# Editing a minibinder against an RNA 2',3'-cyclic phosphodiesterase

The target is an RNA 2',3'-cyclic phosphodiesterase from Spirochaetota.

Target sequence: MGKRLFLALSPDEESRRRIERYAESLHGALKAYQPRWIKPELYHLTLHFFGDVEESALSLLEESFSALSGSLSPSLLTLEELLFLPSLRKPRVLTLRFSSEPAGAFGPILEKVQTDAQGDPKPWLPHLSLARFKDHRANRWPTAVLKPKQDFPKPPKLWFEPTSIELMESFLSPAGPRYEIRKSFRFAPKNFA

Starting binder sequence: MMTEEERYQEELKQMRKYLERLLEMMEDAKGNKEKEDIVIYFMQEFLKDLIKLINRNKKFFGF

Predicted structure:
């Protein structure tokens, strides 16, 4: 009965198309790994995974974040590098890592989602997944060590401004993941002097 | 452990890096009104933040 929820940022349509073109430029070099490419309409940067959330907790979760809508500071996301996670030798996900500026724009949201008082806050590593790899095939069939700076085109110079944070629901299906927006939490309006 | 002055210098270093990025974005935004407006907004906010940083740390200036 739980719902699979996460917080995400979405690129605008121009940025989405530019990211798609970059992903297409990688197809030749990654052919041997048979990646499952993510559809451009599903591109997003995950701020936090809640996992399975009981329906009874959904209203409280939405209320907790609604108080921030309109008061969150605007931010810029800048594409920094192509990454293989968790590692180059045994990749599970091909991603684009982003930086977020100014510092602290997402602090209020990240503080609300942290519940472990014993641990230091984990730094948020904004990343956008381009493709997934099957675990055992990625490790066994191709044995060459990837050299990203030599083997792949550089990511484009790309930045965008998100206007909201979305609470997303994820549905698993035989055709792949499907997402629905449950609620959006707007950044504060920009005030020009 | 960082001293107050060392913390101030680290904040300045981070602001310098951010400014350099904003200047690159201004160049990239040329001819795109929507992007130009976005960069202008963030540059103005950067200047406000710089003024705040300076005001918090006046004791490190040699006037």

All structures and binding effects described here are computed predictions, not measurements.

## Where the two helices meet the target

True or false: R21H, F42E and E45Y together weaken the starting design's binding? True, the prediction is far worse, with no reliable binding pose. The binder's Arg21 forms salt bridges with the target's Glu80 and Glu101, which a shorter, mostly neutral histidine is unlikely to keep. Binder Phe42 lies against target Pro74, Ser75, Leu76, Pro102 and Glu161, so glutamate there would put charge beside both greasy side chains and another acid. Binder Glu45 has no steady contact to lose. Any of the edits could contribute.

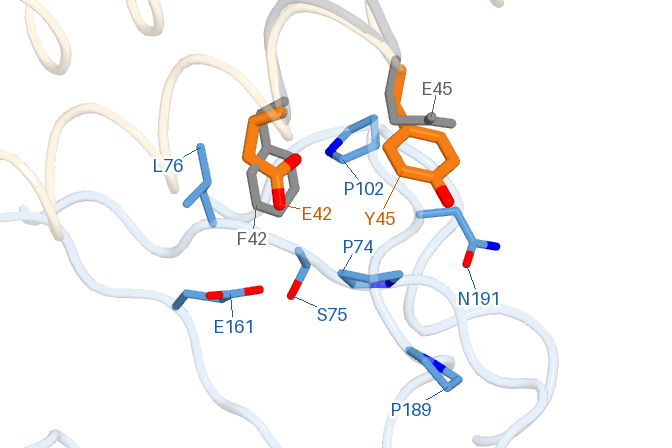
F42E and E45Y, overlaid on the earlier pose near target Leu76, Pro102 and Glu161, with old side chains gray, new ones orange and target residues blue. Only one of the repeated predictions is pictured each time, with dashes for its possible hydrogen bonds; the text follows the consensus of the predictions, so the two can differ.

Is it correct that Y18I with K35Y outperforms the starting design? No, it is predicted to do far worse, and the model cannot place it with confidence. The binder's Tyr18 rests on target Glu101 and Pro102, and its Lys35 lies along target Trp159, close to the target's Arg18. Tyrosine at 35 would remove that pairing of positive charges, but any benefit is apparently outweighed.

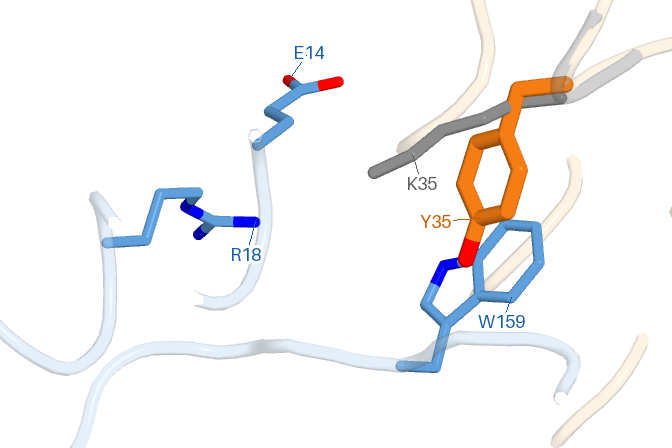
K35Y, overlaid on the earlier pose beside target Glu14, Arg18 and Trp159.

Are Y18R and K35R predicted to improve on the starting design? Yes, and both are carried forward. The binder's new Arg18 forms a salt bridge with target Glu101, while binder Arg21 loses its own. Binder Arg35 behaves like the lysine, touching Trp159 and staying near the target's Arg18. Binder Gln44 also gains a hydrogen bond to the backbone of target Ala193. The new charge pairing is a plausible reason, though neither edit is tested alone.

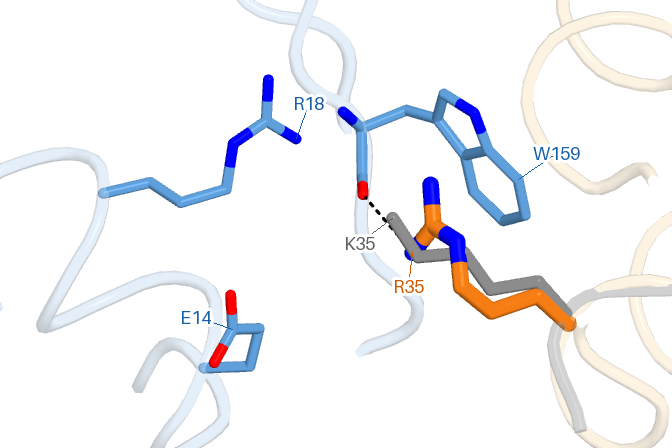
K35R beside target Glu14, Arg18 and Trp159.

Should we expect Y41Q to boost binding? No, expect a large decline, with no dependable pose predicted. The binder's Tyr41, on the second helix, spreads its ring across target Pro74, Lys190, Asn191 and Phe192. Glutamine can make hydrogen bonds but offers much less flat, nonpolar surface. Since this edit comes alone, it suggests that the ring is an important support.

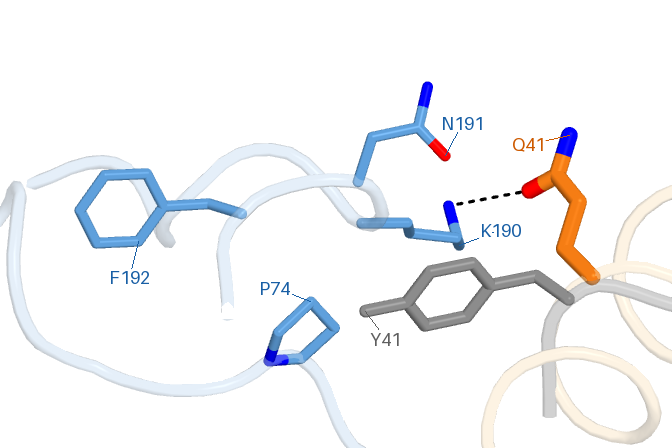
Y41Q among target Pro74, Lys190, Asn191 and Phe192.

## The strands around Thr78 and Trp159

True or false: the M25N variant binds less tightly than the best design so far? False, it is predicted to bind more tightly, and the edit stays. The binder's Met25, on the first helix, touches target Leu76, Thr78 and Trp159. Asparagine gives up Leu76, keeps Trp159 and hydrogen-bonds to Thr78. Nearby, binder Arg21 settles against target Glu80 and Ser99, and binder Leu22 meets Glu101, although Gln44's hydrogen bond goes. A compact polar side chain seems to suit the threonine and may let the helix sit more snugly.

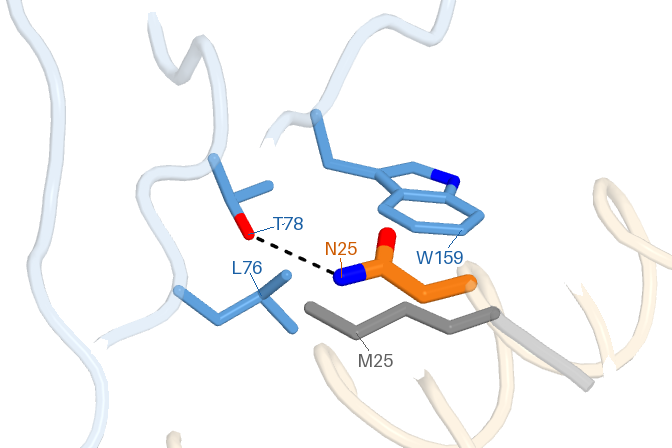
M25N against target Leu76, Thr78 and Trp159.

## The patch around Leu76

Is it correct that Q14E with F42Y beats the best design so far? No, the prediction is far worse and gives no trustworthy pose. The binder's Gln14 has no steady partner, whereas its Phe42 now sits among target Pro74, Ser75, Leu76, Glu101 and Glu161. Tyrosine adds only a hydroxyl, but in close quarters that group needs both room and a partner.

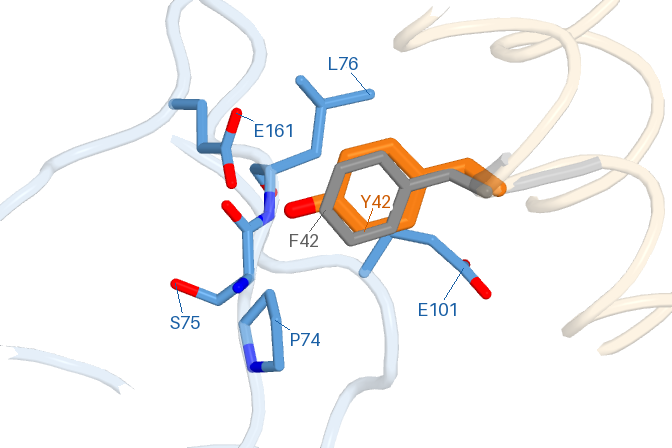
F42Y, overlaid on the earlier pose near target Ser75, Leu76 and Glu161.

Would M2K, L12N and F42Y together be an improvement? No, they are a large predicted setback, again without a convincing pose. Neither binder Met2, in a loop, nor Leu12, on the first helix, holds steady contact with the target. Asparagine could weaken that helix, but the edit shared with the previous step is F42Y.

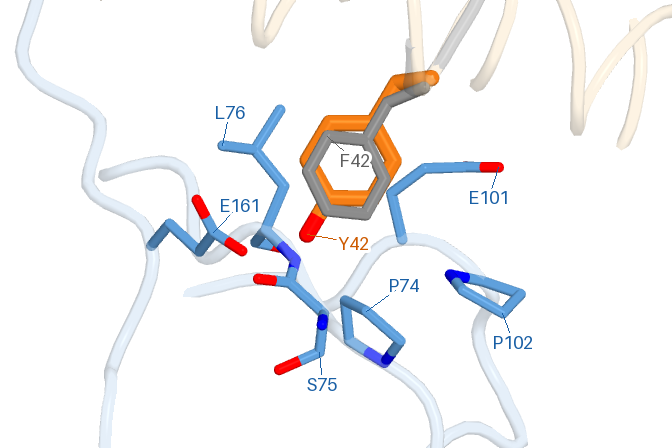
F42Y, overlaid on the earlier pose near target Leu76, Glu101 and Pro102.

Should we expect a boost from F42Y with F61L? No, binding is predicted to fall sharply, and the pose is uncertain. The binder's Phe61, near the end of the second helix, has no lasting target contact, so suspicion again falls on position 42.

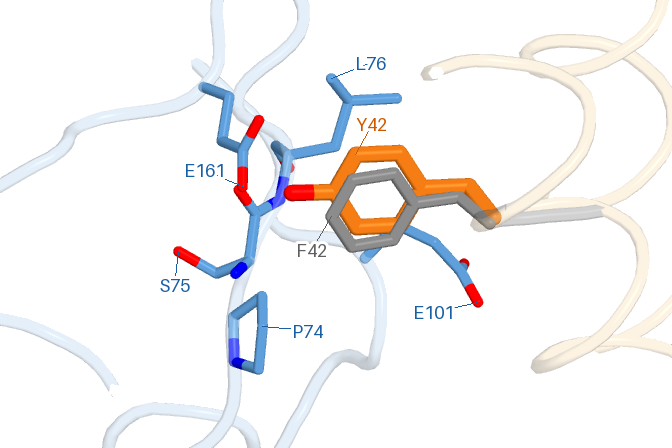
F42Y, overlaid on the earlier pose near target Pro74, Leu76 and Glu161.

True or false: F42Y by itself weakens binding? True, it is predicted to be far worse, with no secure placement on the target. In this background, the added hydroxyl is enough to account for the preceding setbacks, so they say little about the accompanying edits. Perhaps the ring's surroundings cannot accommodate a polar tip as they stand.

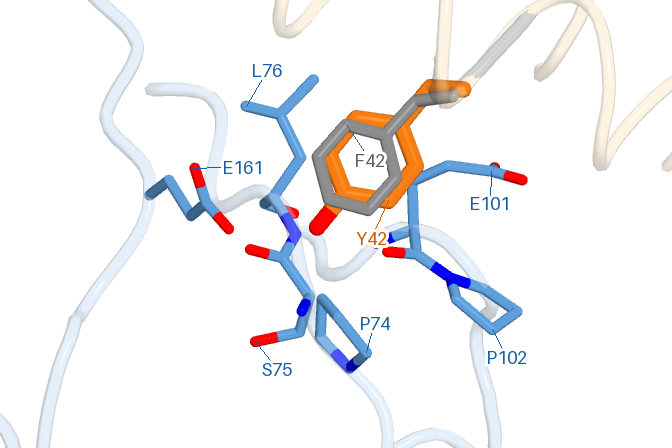
F42Y, overlaid on the earlier pose near target Ser75, Pro102 and Glu161.

Does N25L with F42L outperform the best design so far? No, it falls far behind in the prediction. Binder Leu25 still touches target Trp159 but cannot hydrogen-bond to Thr78. Binder Leu42 reaches only Leu76, a fraction of the patch that phenylalanine covers. New contacts, including binder Asp37 with target Phe192 and binder Ile38 with Pro74, apparently do not compensate. Nonpolar character alone seems insufficient for this pair of positions.

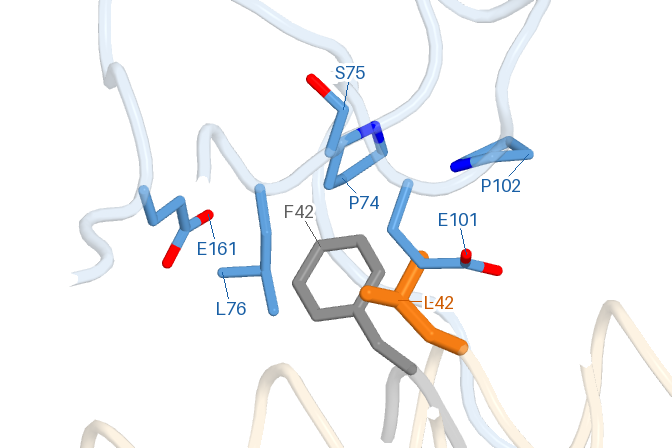
F42L near target Pro74, Leu76, Pro102 and Glu161.

## Beside Glu101 and Trp159

Is L22Q with R35K predicted to be an improvement? No, it is a large move backward. Binder Gln22 touches target Glu101 just as leucine does. Binder Lys35 keeps the Trp159 contact, remains near the target's Arg18 and even adds a salt bridge to target Glu14. These contacts do not explain the decline, and they show that an extra salt bridge need not mean a better design.

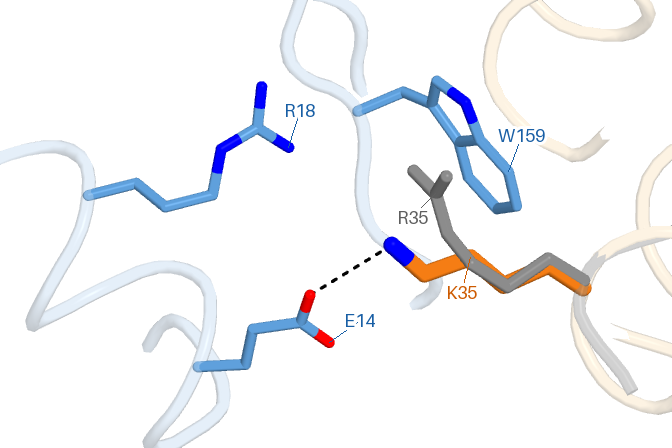
R35K beside target Glu14, Arg18 and Trp159.

Should we expect F46L to strengthen binding? No, the prediction is about the same, and the edit is not kept. The binder's Phe46 only grazes target Glu101, as does leucine. Neighboring contacts shift a little, with binder Arg18 leaning onto Glu101 and Phe42 leaving Glu161. This marginal position does not seem to need a ring.

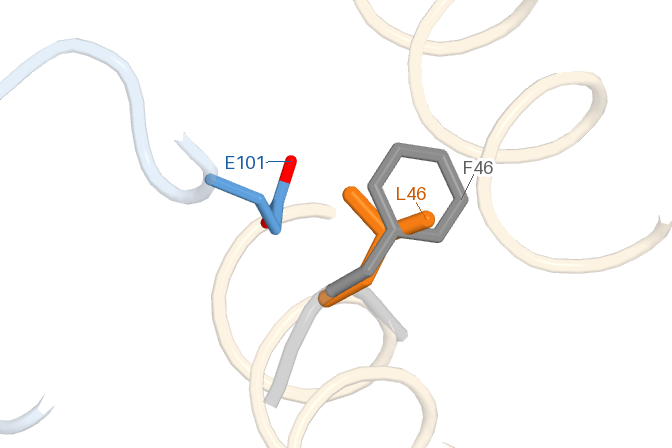
F46L near target Glu101.

True or false: L22R with F42L binds less tightly than the best design so far? True, it is predicted to be far weaker, with no reliable pose. Arginine at binder position 22 might look like a match for target Glu101, but it would sit near the binder's own Arg18 and Arg21. Leucine at 42 also removes the broad ring, so the cause cannot be assigned to either edit.

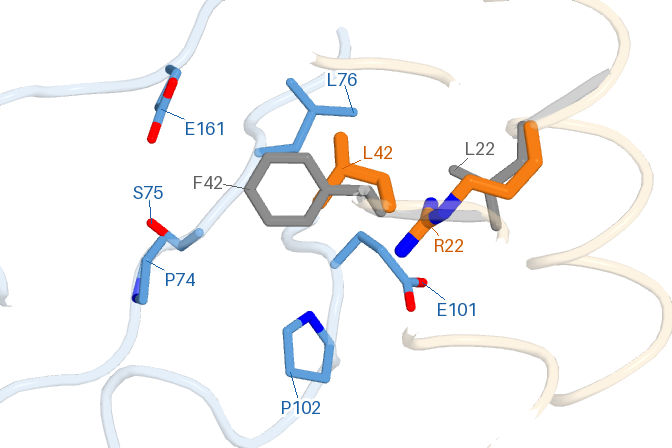
F42L and L22R, overlaid on the earlier pose near target Leu76, Glu101 and Pro102.

Is it correct that L22D with I38L does better than the best design so far? No, it is predicted to do far worse, and its placement is unresolved. Aspartate at binder position 22 would bring negative charge up to target Glu101. Binder Ile38 lies against target Trp159, and leucine changes the shape of that contact. Repulsion is plausible, but the edits are not separated.

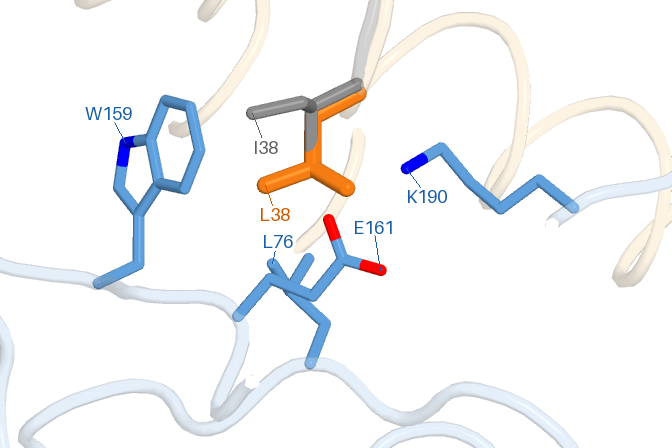
I38L, overlaid on the earlier pose near target Leu76, Trp159, Glu161 and Lys190.

## From Pro102 to Lys157

Are E24D, F42Y and E45L together predicted to be an improvement? Yes, and all three are carried forward. Binder Tyr42 keeps phenylalanine's contacts, adds target Pro102, and hydrogen-bonds to Glu161 and the backbone of Ser75. Binder Leu45 rests on Pro102, where glutamate has no steady contact, and binder Asp24 just brushes target Lys157.

Because F42Y alone is so unfavorable, its effect evidently depends on one or both companions. Leu45 is the likelier helper, since it lies a helical turn away and may steady the ring where its hydroxyl finds partners. That remains an inference.

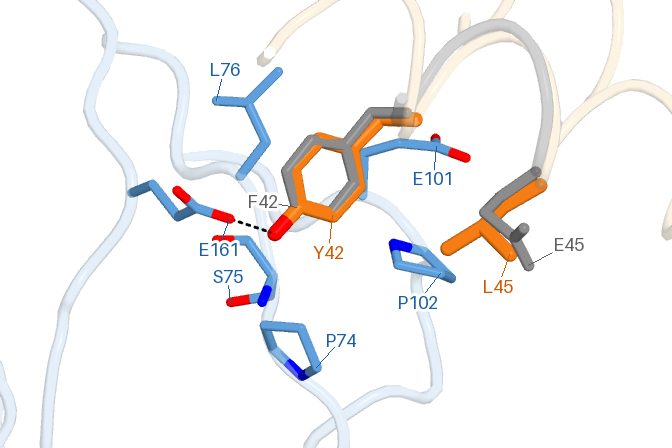
F42Y and E45L against target Ser75, Leu76, Pro102 and Glu161.

Should we expect N25R, N32D and I38K to boost binding? No, expect a large predicted decline. In the best design so far, binder Asn25 hydrogen-bonds to target Thr78 and Lys157. Arginine keeps the Thr78 bond and touches Leu76 and Trp159, but loses Lys157, as does binder Asp28. Binder Lys38 only skims Trp159 and Glu161, where isoleucine fits closely. Binder position 32, in a loop, has no steady contact either way. The longer, charged side chains may loosen the fit around Trp159.

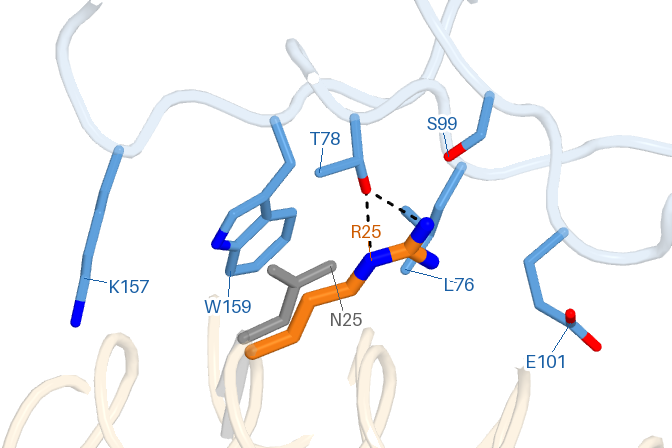
N25R near target Leu76, Thr78, Lys157 and Trp159.

## Along the binder's helices

True or false: Q9E weakens binding? False, predicted binding is roughly equal, and the best design so far keeps its glutamine. Binder position 9 lies early in the first helix, where neither side chain makes steady contact with the target. The added charge presumably has little to attract or repel across the interface.

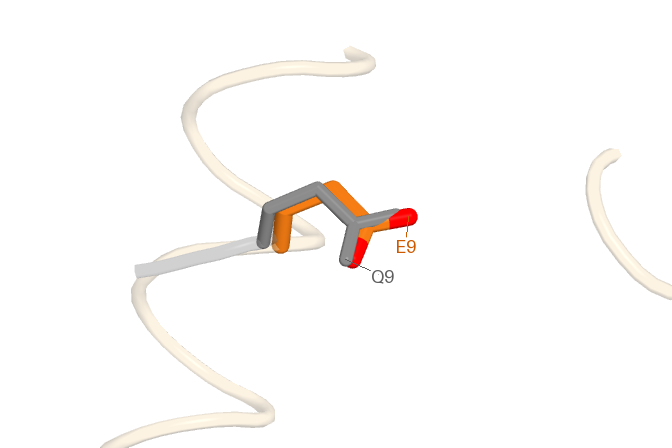
Q9E, with no target residue close enough to be drawn.

Is it correct that N25W, D28E and Y42I outperform the best design so far? No, the prediction is far worse, with no credible pose. Tryptophan is much bulkier than binder Asn25. Glutamate lengthens binder Asp28, which touches target Lys157 and hydrogen-bonds to Trp159. Isoleucine strips binder position 42 of both ring and hydroxyl. Each edit disturbs an established contact, and their shares of the loss are unknown.

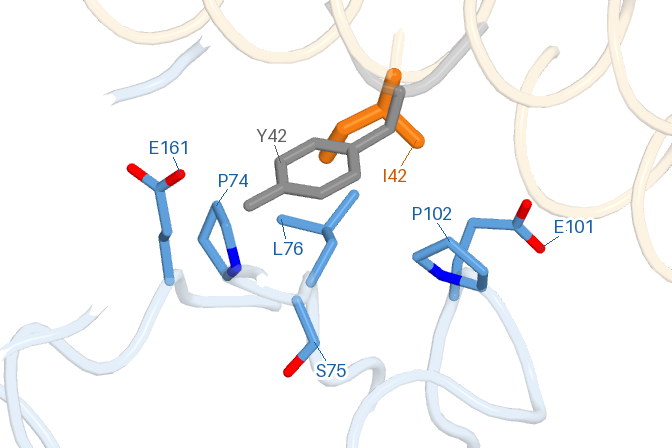
Y42I, overlaid on the earlier pose near target Ser75, Leu76, Pro102 and Glu161.

## The whole interface

The best design overall carries Y18R, E24D, M25N, K35R, F42Y and E45L. It is predicted to bind far better than the starting design, with a confidently modelled interface.

Final binder sequence: MMTEEERYQEELKQMRKRLERLLDNMEDAKGNKEREDIVIYYMQLFLKDLIKLINRNKKFFGF

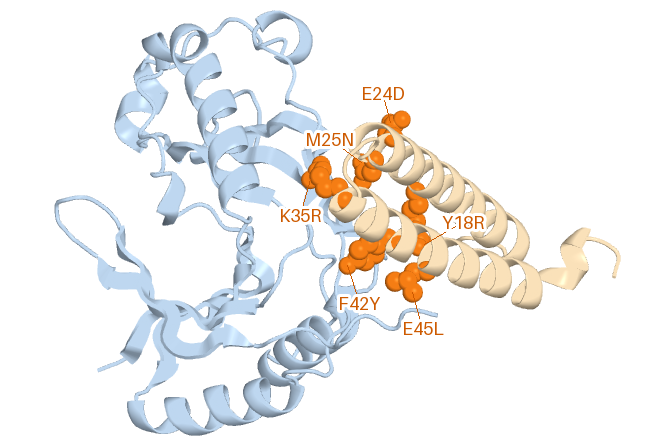
The final complex, with the target pale blue, the binder pale orange and side chains that differ from the start as orange spheres.

On the binder's first helix, the predictions favor positive, polar and nonpolar side chains in distinct places. Arg18 and Arg21 pair with target Glu101 and Glu80. A compact hydrogen-bonding residue, Asn25, suits target Thr78 and Lys157, and is the one gain traced to a single edit. Leucine is favored at 22, though its replacements all come with other edits.

The target's Trp159 is a hub, hydrogen-bonded by binder Asp28 and surrounded by Asn25, Ala29, Arg35, Ile38 and Val39. On the second helix, the predictions favor rings at binder positions 41 and 42, with Tyr41 against target Lys190 and Phe192 and Tyr42 over the Leu76 patch. Tyrosine at 42 is favored only alongside Leu45 and Asp24; without them, phenylalanine is preferred.

The predictions argue against losing either ring and, less directly, against bulky residues at 25 or charge at 22 and 38. They tolerate the edits tried at binder positions 9 and 46, and even some like-charge neighbors: binder Arg35 remains near target Arg18, and binder Asp49 near target Glu101. Above all, they favor close-fitting side chains chosen together with their neighbors.